Designing a minibinder against a staphylococcal PTS EIIA domain

A histidine on a beta strand, with phenylalanine, leucine and isoleucine side chains around it, marked the centre of the binding site. It belonged to the EIIA type-1 domain of the glucose-specific PTS EIICBA component from Staphylococcus aureus. All structures and binding effects described here were computed, and experiments might tell a different story.

Target sequence: DQVFSEKMMGDGIAIKPSQGEVRAPFNGKIQMIFPTKHAIGLVSDSGLELLIHIGLDTVKLNGEGFTLHVEEGQEVKQGDLLINFDLDYIRNHAKSDITPIIVTQ

Starting minibinder, 93 residues: NRKLRRRLKEIEAILKGILAALPGIMKGGKYMPLSVIRGTLNKAKKKTEEILKEAEGIKEPTELTEIVLIRARMNLDIIIDLLQQVKKAEAAQ

The two are predicted to dock like this:
Amino acid sequence: DQVFSEKMMGDGIAIKPSQGEVRAPFNGKIQMIFPTKHAIGLVSDSGLELLIHIGLDTVKLNGEGFTLHVEEGQEVKQGDLLINFDLDYIRNHAKSDITPIIVTQ
Amino acid sequence: NRKLRRRLKEIEAILKGILAALPGIMKGGKYMPLSVIRGTLNKAKKKTEEILKEAEGIKEPTELTEIVLIRARMNLDIIIDLLQQVKKAEAAQ
């Protein structure tokens, strides 16, 4: 049940989320979670590294509107819920809900 | 504008390096002073802000312009978060 528009960015894509959920795109491990909860890094079982950055200018929210469901080092399976975020809150308090997903390795 | 994208990629390479070393940096590694990392992040912040301002001033934005805007804002968020982490680690020393 996927609702987004995509923008190609070379080493990744940018999407506009229709729901306030970030789910694991593959089986792997949580590599890092930024303290402000707006970004999360993952590594797949095959070694692909991704950074999912929720919204733009969202660091200034200092974690407001974000709820973690995982921790660093946790193994995850494709589809596991990683972060809930309040999409309306982000749309009203940040620059944009555009969410880059970047291959980092 | 390809020049702006190239400048932004240079900053992204610096951020990638800091992120890869982040666990050692936050543990207070003896060979990577936090003040040097903070200085590097402050320089990256200023350059990213300059790129963002230049991109925002483009009167006829292209698809490349929008990529620069998106990545610059993302990179700025990352830099700001990293600066907060470094400053917190410095206060704990």

The binder laid its third helix across the site, with Met74, Asp77 and Ile78 gathered around that histidine, target His53. One end of the helix reached target Met9 and Asp11, and the other met the target loop running from Phe34 to His38. Alongside it, the binder's first helix contributed Lys16 and Leu19.

The first mutant, Glu12Leu/Leu19Trp/Glu60Asn, was predicted to strengthen binding greatly. In helix 1, Leu19 had rested against target Met32 and Phe34; tryptophan kept both and extended to Leu51 and Thr104. Binder Leu12 only grazed target Ile102, and loop position 60 stayed out of contact. Binder Lys16 also gained a salt bridge to target Glu49. The broad indole covering more of a hydrophobic patch seemed the likeliest explanation, although no substitution was tested alone. This became the current lead.

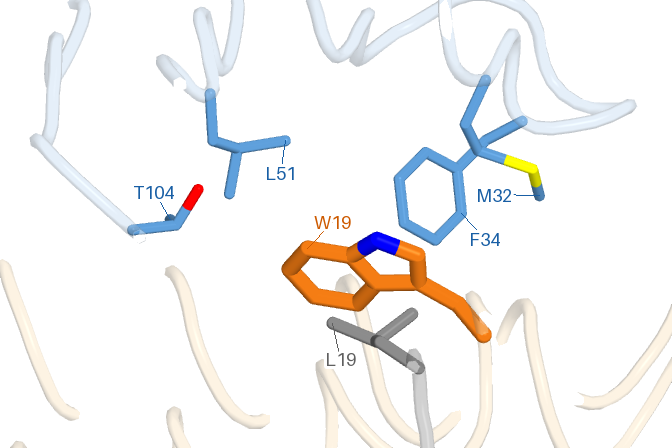
Leu19Trp, with the old side chain in gray, the new one in orange, and target Met32, Phe34, Leu51 and Thr104 in blue. In every panel, a dashed line is a polar contact in that particular model; the description keeps to bonds found in a majority of the models.

Ala21Gly left the prediction essentially unchanged. Neither residue at this binder loop position engaged the target, and small shifts elsewhere, including a salt bridge from binder Lys9 to target Asp11, brought no net benefit. Alanine stayed.

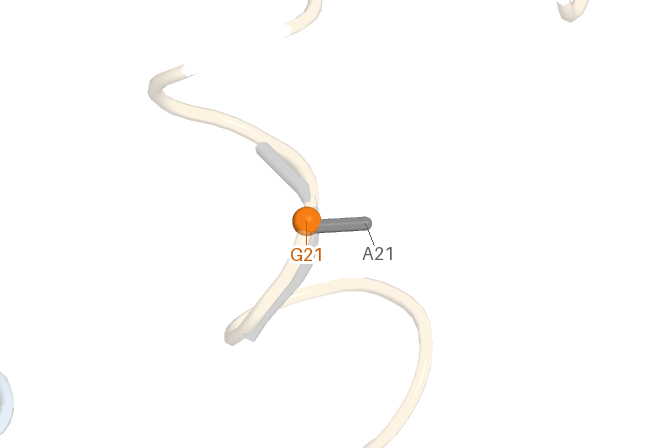
Ala21Gly, with no target residue near enough to be shown.

Asp81Glu/Gln84Met ranked lower than the current lead and was dropped. In helix 3, Asp81 had hydrogen-bonded to both the side chain and backbone of target Thr36. The longer glutamate kept the side-chain bond but lost the backbone bond and the contact with target His38. Binder Met84, like the glutamine before it, merely brushed the surface. This pair alone could not show which substitution was responsible.

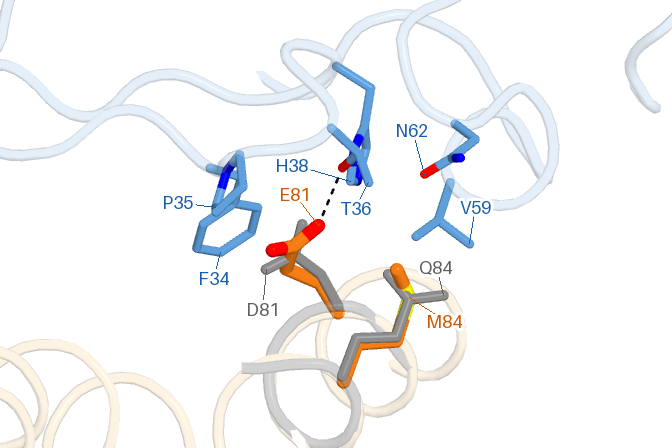
Asp81Glu/Gln84Met beside target Phe34, Pro35, Thr36, His38, Val59 and Asn62.

Leu22Pro/Ala44Leu came out slightly ahead in the prediction and was carried forward. Neither position, one in a binder loop and the other in helix 2, held a contact with the target before or after. Binder Glu66 picked up a contact with target Phe4. A stiffer loop or better internal packing might have helped, but the interface offered no clear explanation.

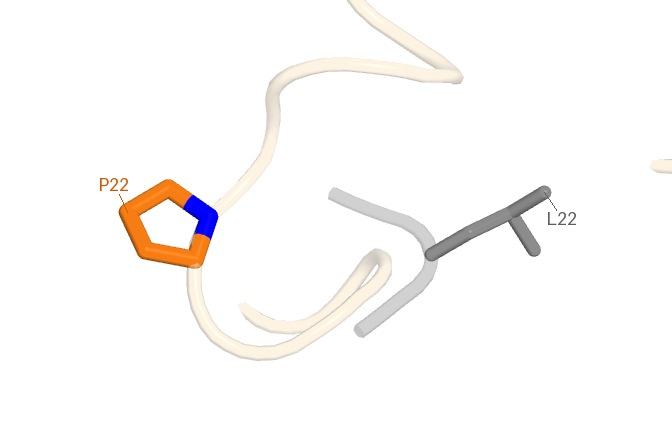
Leu22Pro, with the earlier binder superposed on the new pose and no target residue close enough to draw.

With Arg71Ala/Gln85Ile, both in helix 3, the modelled interaction got much weaker, and the pair was discarded. Alanine at 71 touched target Met9 but could not replace the arginine's salt bridge to target Asp11. Binder Ile85 sat against target Pro35 just as glutamine had, while binder Lys16 lost its hold on target Thr104. The missing charge pair was the natural suspect, though its effect was not isolated.

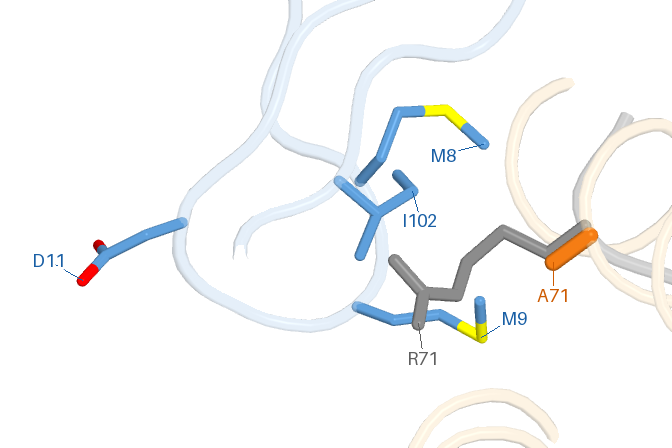
Arg71Ala near target Met8, Met9, Asp11 and Ile102.

Val68Ile ranked higher and joined the current lead. This helix 3 position had no persistent target contact with either side chain, and the only interface change was that binder Glu66 left target Phe4. The contacts therefore did not explain the gain; perhaps the extra methylene improved packing within the binder.

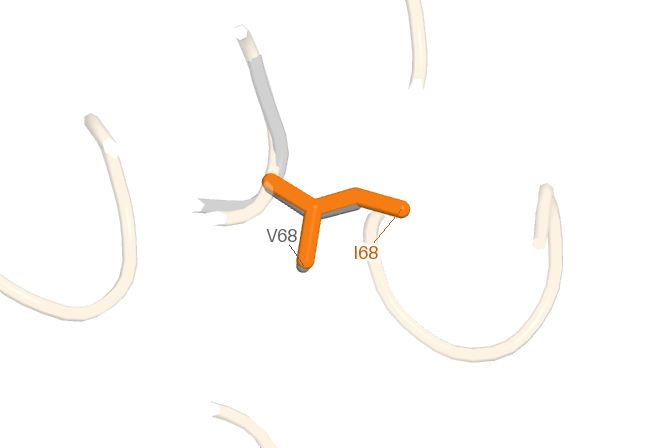
Val68Ile, with no target residue within drawing distance.

Arg73Leu/Asp77Arg was predicted to weaken binding severely and was rejected. In helix 3, Arg73 had lain against target Leu56 and Lys95, while Asp77 hydrogen-bonded to target His53 and the backbone of Asp57 and Thr58. Each sat near a like charge, so the changes might have looked helpful, yet the mutant could not be placed reliably on the target. A short carboxylate suits backbone amides, and arginine probably could not take over that role, although the loss of Arg73 may also have mattered.

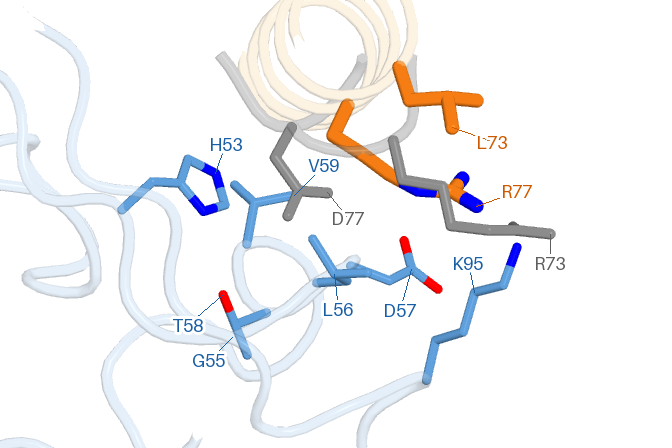
Arg73Leu/Asp77Arg with target His53, the Gly55 to Val59 stretch and Lys95.

Lys16Ser/Ile67Asp came out about level with the current lead and was not kept. In helix 1, serine gave up the lysine's salt bridge to target Glu49 and its hydrogen bond to the Thr104 backbone. Binder Lys27 paired with Glu49 instead, which may have compensated. In helix 3, Asp67 still lay against target Met9, suggesting that this contact did not require a hydrophobic residue.

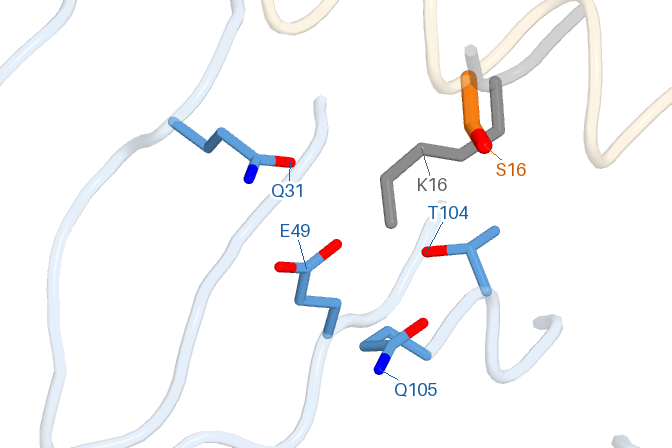
Lys16Ser beside target Gln31, Glu49, Thr104 and Gln105.

Asp77Asn/Ile78Ser fell far behind in the prediction and was set aside. No dependable binding pose emerged. The substitutions removed the charge from binder Asp77, with its network of hydrogen bonds, and the bulk from Ile78, which had nestled against target Phe34 and His53. Either loss at the middle of the interface could plausibly have unseated helix 3.

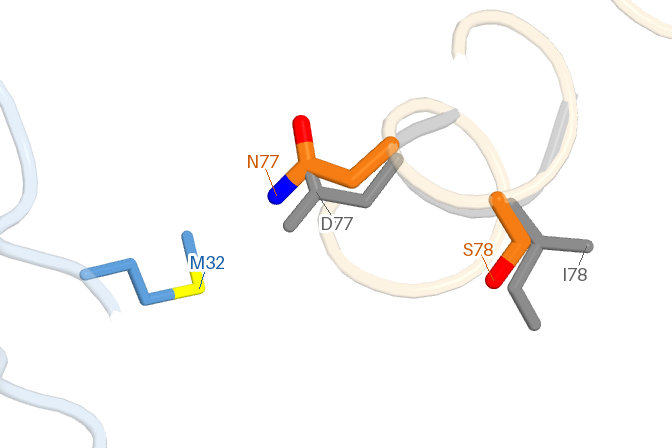
Asp77Asn/Ile78Ser with target Met32, the earlier binder superposed on the new pose.

Glu63Phe/Met74Trp/Asp81Ser ranked far lower, leaving the current lead in place. The binder adopted a different pose. Its Met74 had fitted against target His53, Pro100 and Ile102, whereas tryptophan lay by Met32, Phe34, Gly41 and Leu51. Binder Phe63 found new contacts, including target Leu56 and Ile98, and Ser81 had none of the aspartate's bonds to target Thr36. The indole may have been too large for the methionine's niche, but all three helix 3 changes could have contributed.

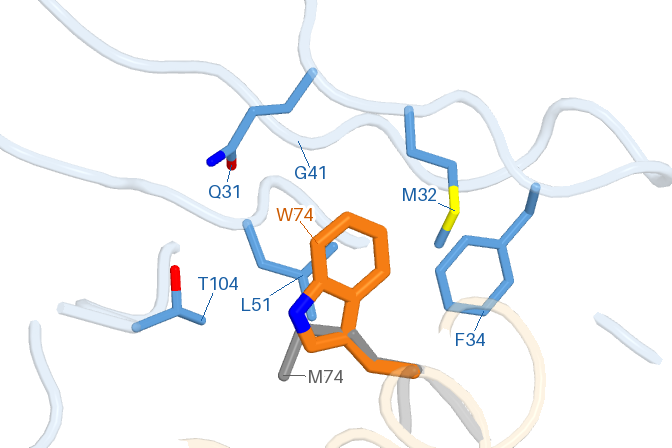
Met74Trp with target residues including Met32, Phe34, Gly41 and Leu51, the earlier binder overlaid on the new pose.

Asp81Met made no appreciable difference to predicted binding, and aspartate was retained. Methionine gave up the hydrogen bonds to target Thr36 and leaned on Phe34 and Pro35, so nonpolar contact apparently could stand in for polar bonding there. Binder Asp77 also lost its hydrogen bond to target His53, suggesting that this particular bond was dispensable.

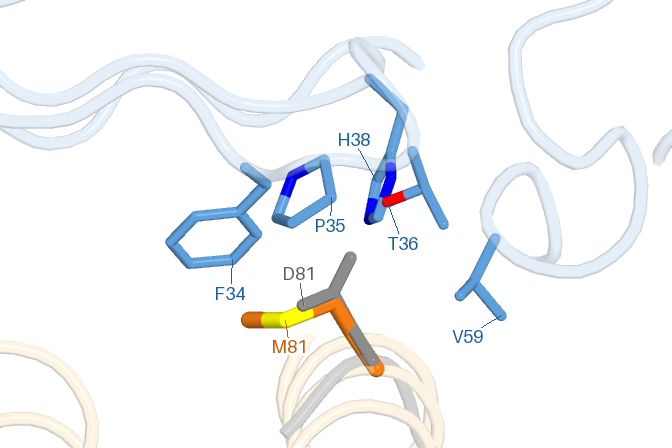
Asp81Met beside target Phe34, Pro35, Thr36, His38 and Val59.

The modelled interaction got weaker with Leu64Tyr/Glu66Pro/Met74Ile, which was not adopted. Binder Ile74 kept target His53 and Pro100 but no longer reached Ile102. Binder Tyr64 only skimmed target Lys7, and position 66 remained out of contact. The shorter, branched residue at 74 may have fitted less well, and proline, lacking a backbone amide hydrogen, may have disturbed helix 3.

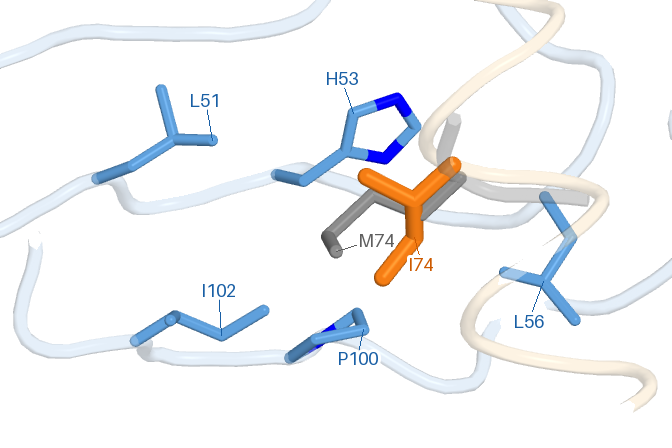
Met74Ile among target Leu51, His53, Leu56, Pro100 and Ile102.

Asp81Glu on its own ranked about the same as the current lead and did not replace it. Glutamate again kept the side-chain hydrogen bond to target Thr36 while losing the backbone bond and the His38 contact. That pointed to Gln84Met, or the combination, as the source of the earlier decline, with the caveat that the lead had changed in between.

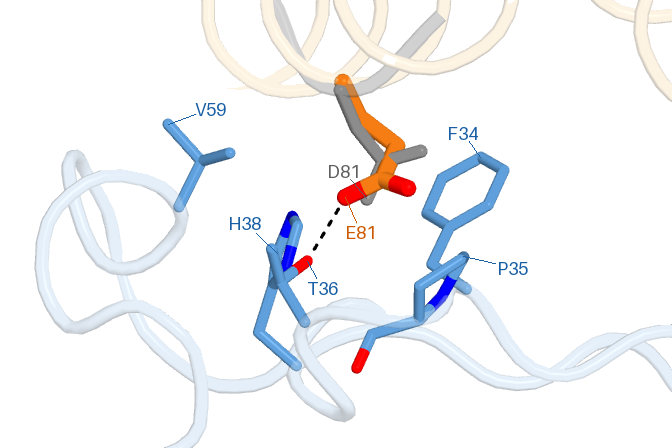
Asp81Glu next to target Phe34, Pro35, Thr36, His38 and Val59.

For Lys16Tyr/Ile67Thr/Met74Asn, predicted binding was much weaker, and the mutant was dropped. Its position on the target was too uncertain to assign contacts. Binder positions 16 and 67 had already tolerated other residues, so suspicion fell on the short, polar asparagine at 74, a poor match for target Pro100 and Ile102. A penalty from tyrosine or threonine could not be excluded.

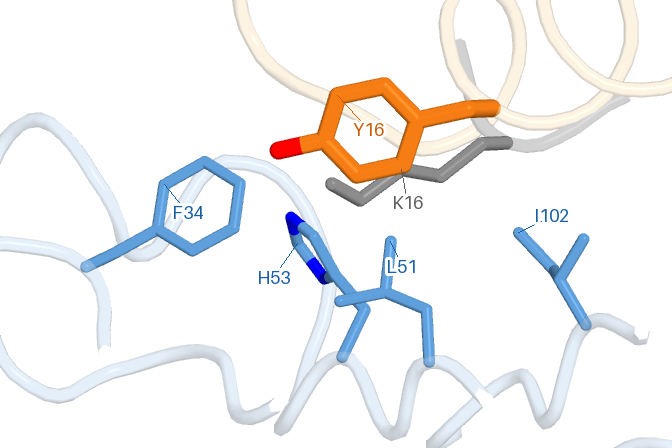
Lys16Tyr with target Phe34, Leu51, His53 and Ile102, the earlier binder superposed on the new pose.

Arg5Tyr came out behind in the prediction and was not kept. The arginine in helix 1 had made no lasting target contact, whereas tyrosine touched target Met8 and Met9 and hydrogen-bonded to Asp11 and the Met8 backbone. Binder Lys9 lost its contact with Asp11, but the contacts as a whole did not account for the decline. Removing a positive charge near that aspartate was one possible cause.

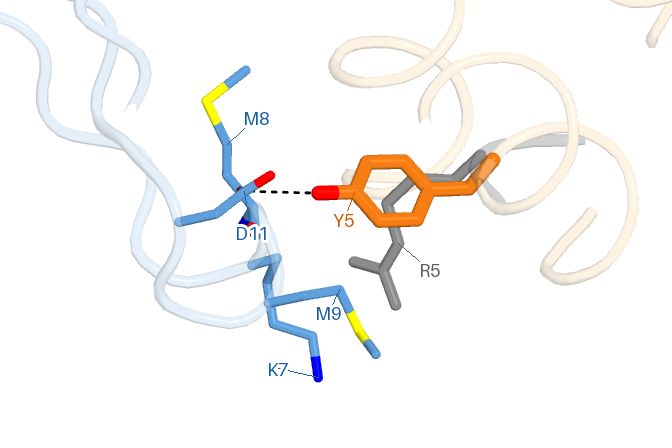
Arg5Tyr near target Lys7, Met8, Met9 and Asp11.

The best design overall carried Glu12Leu/Leu19Trp/Leu22Pro/Ala44Leu/Glu60Asn/Val68Ile. It ranked far higher than the starting binder, and its interface was predicted with confidence.

Final sequence: NRKLRRRLKEILAILKGIWAAPPGIMKGGKYMPLSVIRGTLNKLKKKTEEILKEAEGIKNPTELTEIILIRARMNLDIIIDLLQQVKKAEAAQ

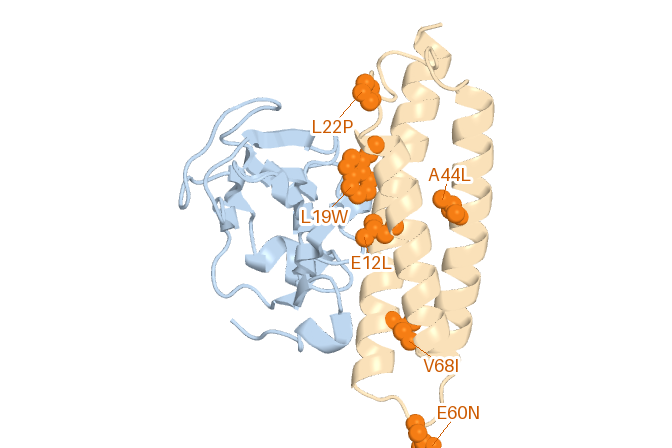
The final complex, with the target in pale blue, the binder in pale orange and the side chains that differ from the start as orange spheres.

Taken together, the predictions favored a helix centred on target His53. On the binder, that meant a long, flexible hydrophobic residue at 74 reaching target Pro100 and Ile102, a short carboxylate at 77 facing the backbone of target Asp57 and Thr58, and an aliphatic residue at 78 against target Phe34. To either side, they favored binder Arg71 paired with target Asp11, and a large aromatic at 19 covering target Met32, Phe34 and Leu51. Each of these preferences was inferred from mutants with several substitutions.

There was more freedom at binder position 81, which accepted aspartate, glutamate or methionine, and at 16 and 67, which accepted serine and aspartate together. Away from the interface, isoleucine was preferred to valine at 68. The predictions argued against exchanging Met74 for a bulky, branched or polar residue, removing the charge at 71 or 77, shrinking Ile78, or putting proline at 66 in helix 3. They also disfavored tyrosine at 5, where added contacts came with weaker predicted binding.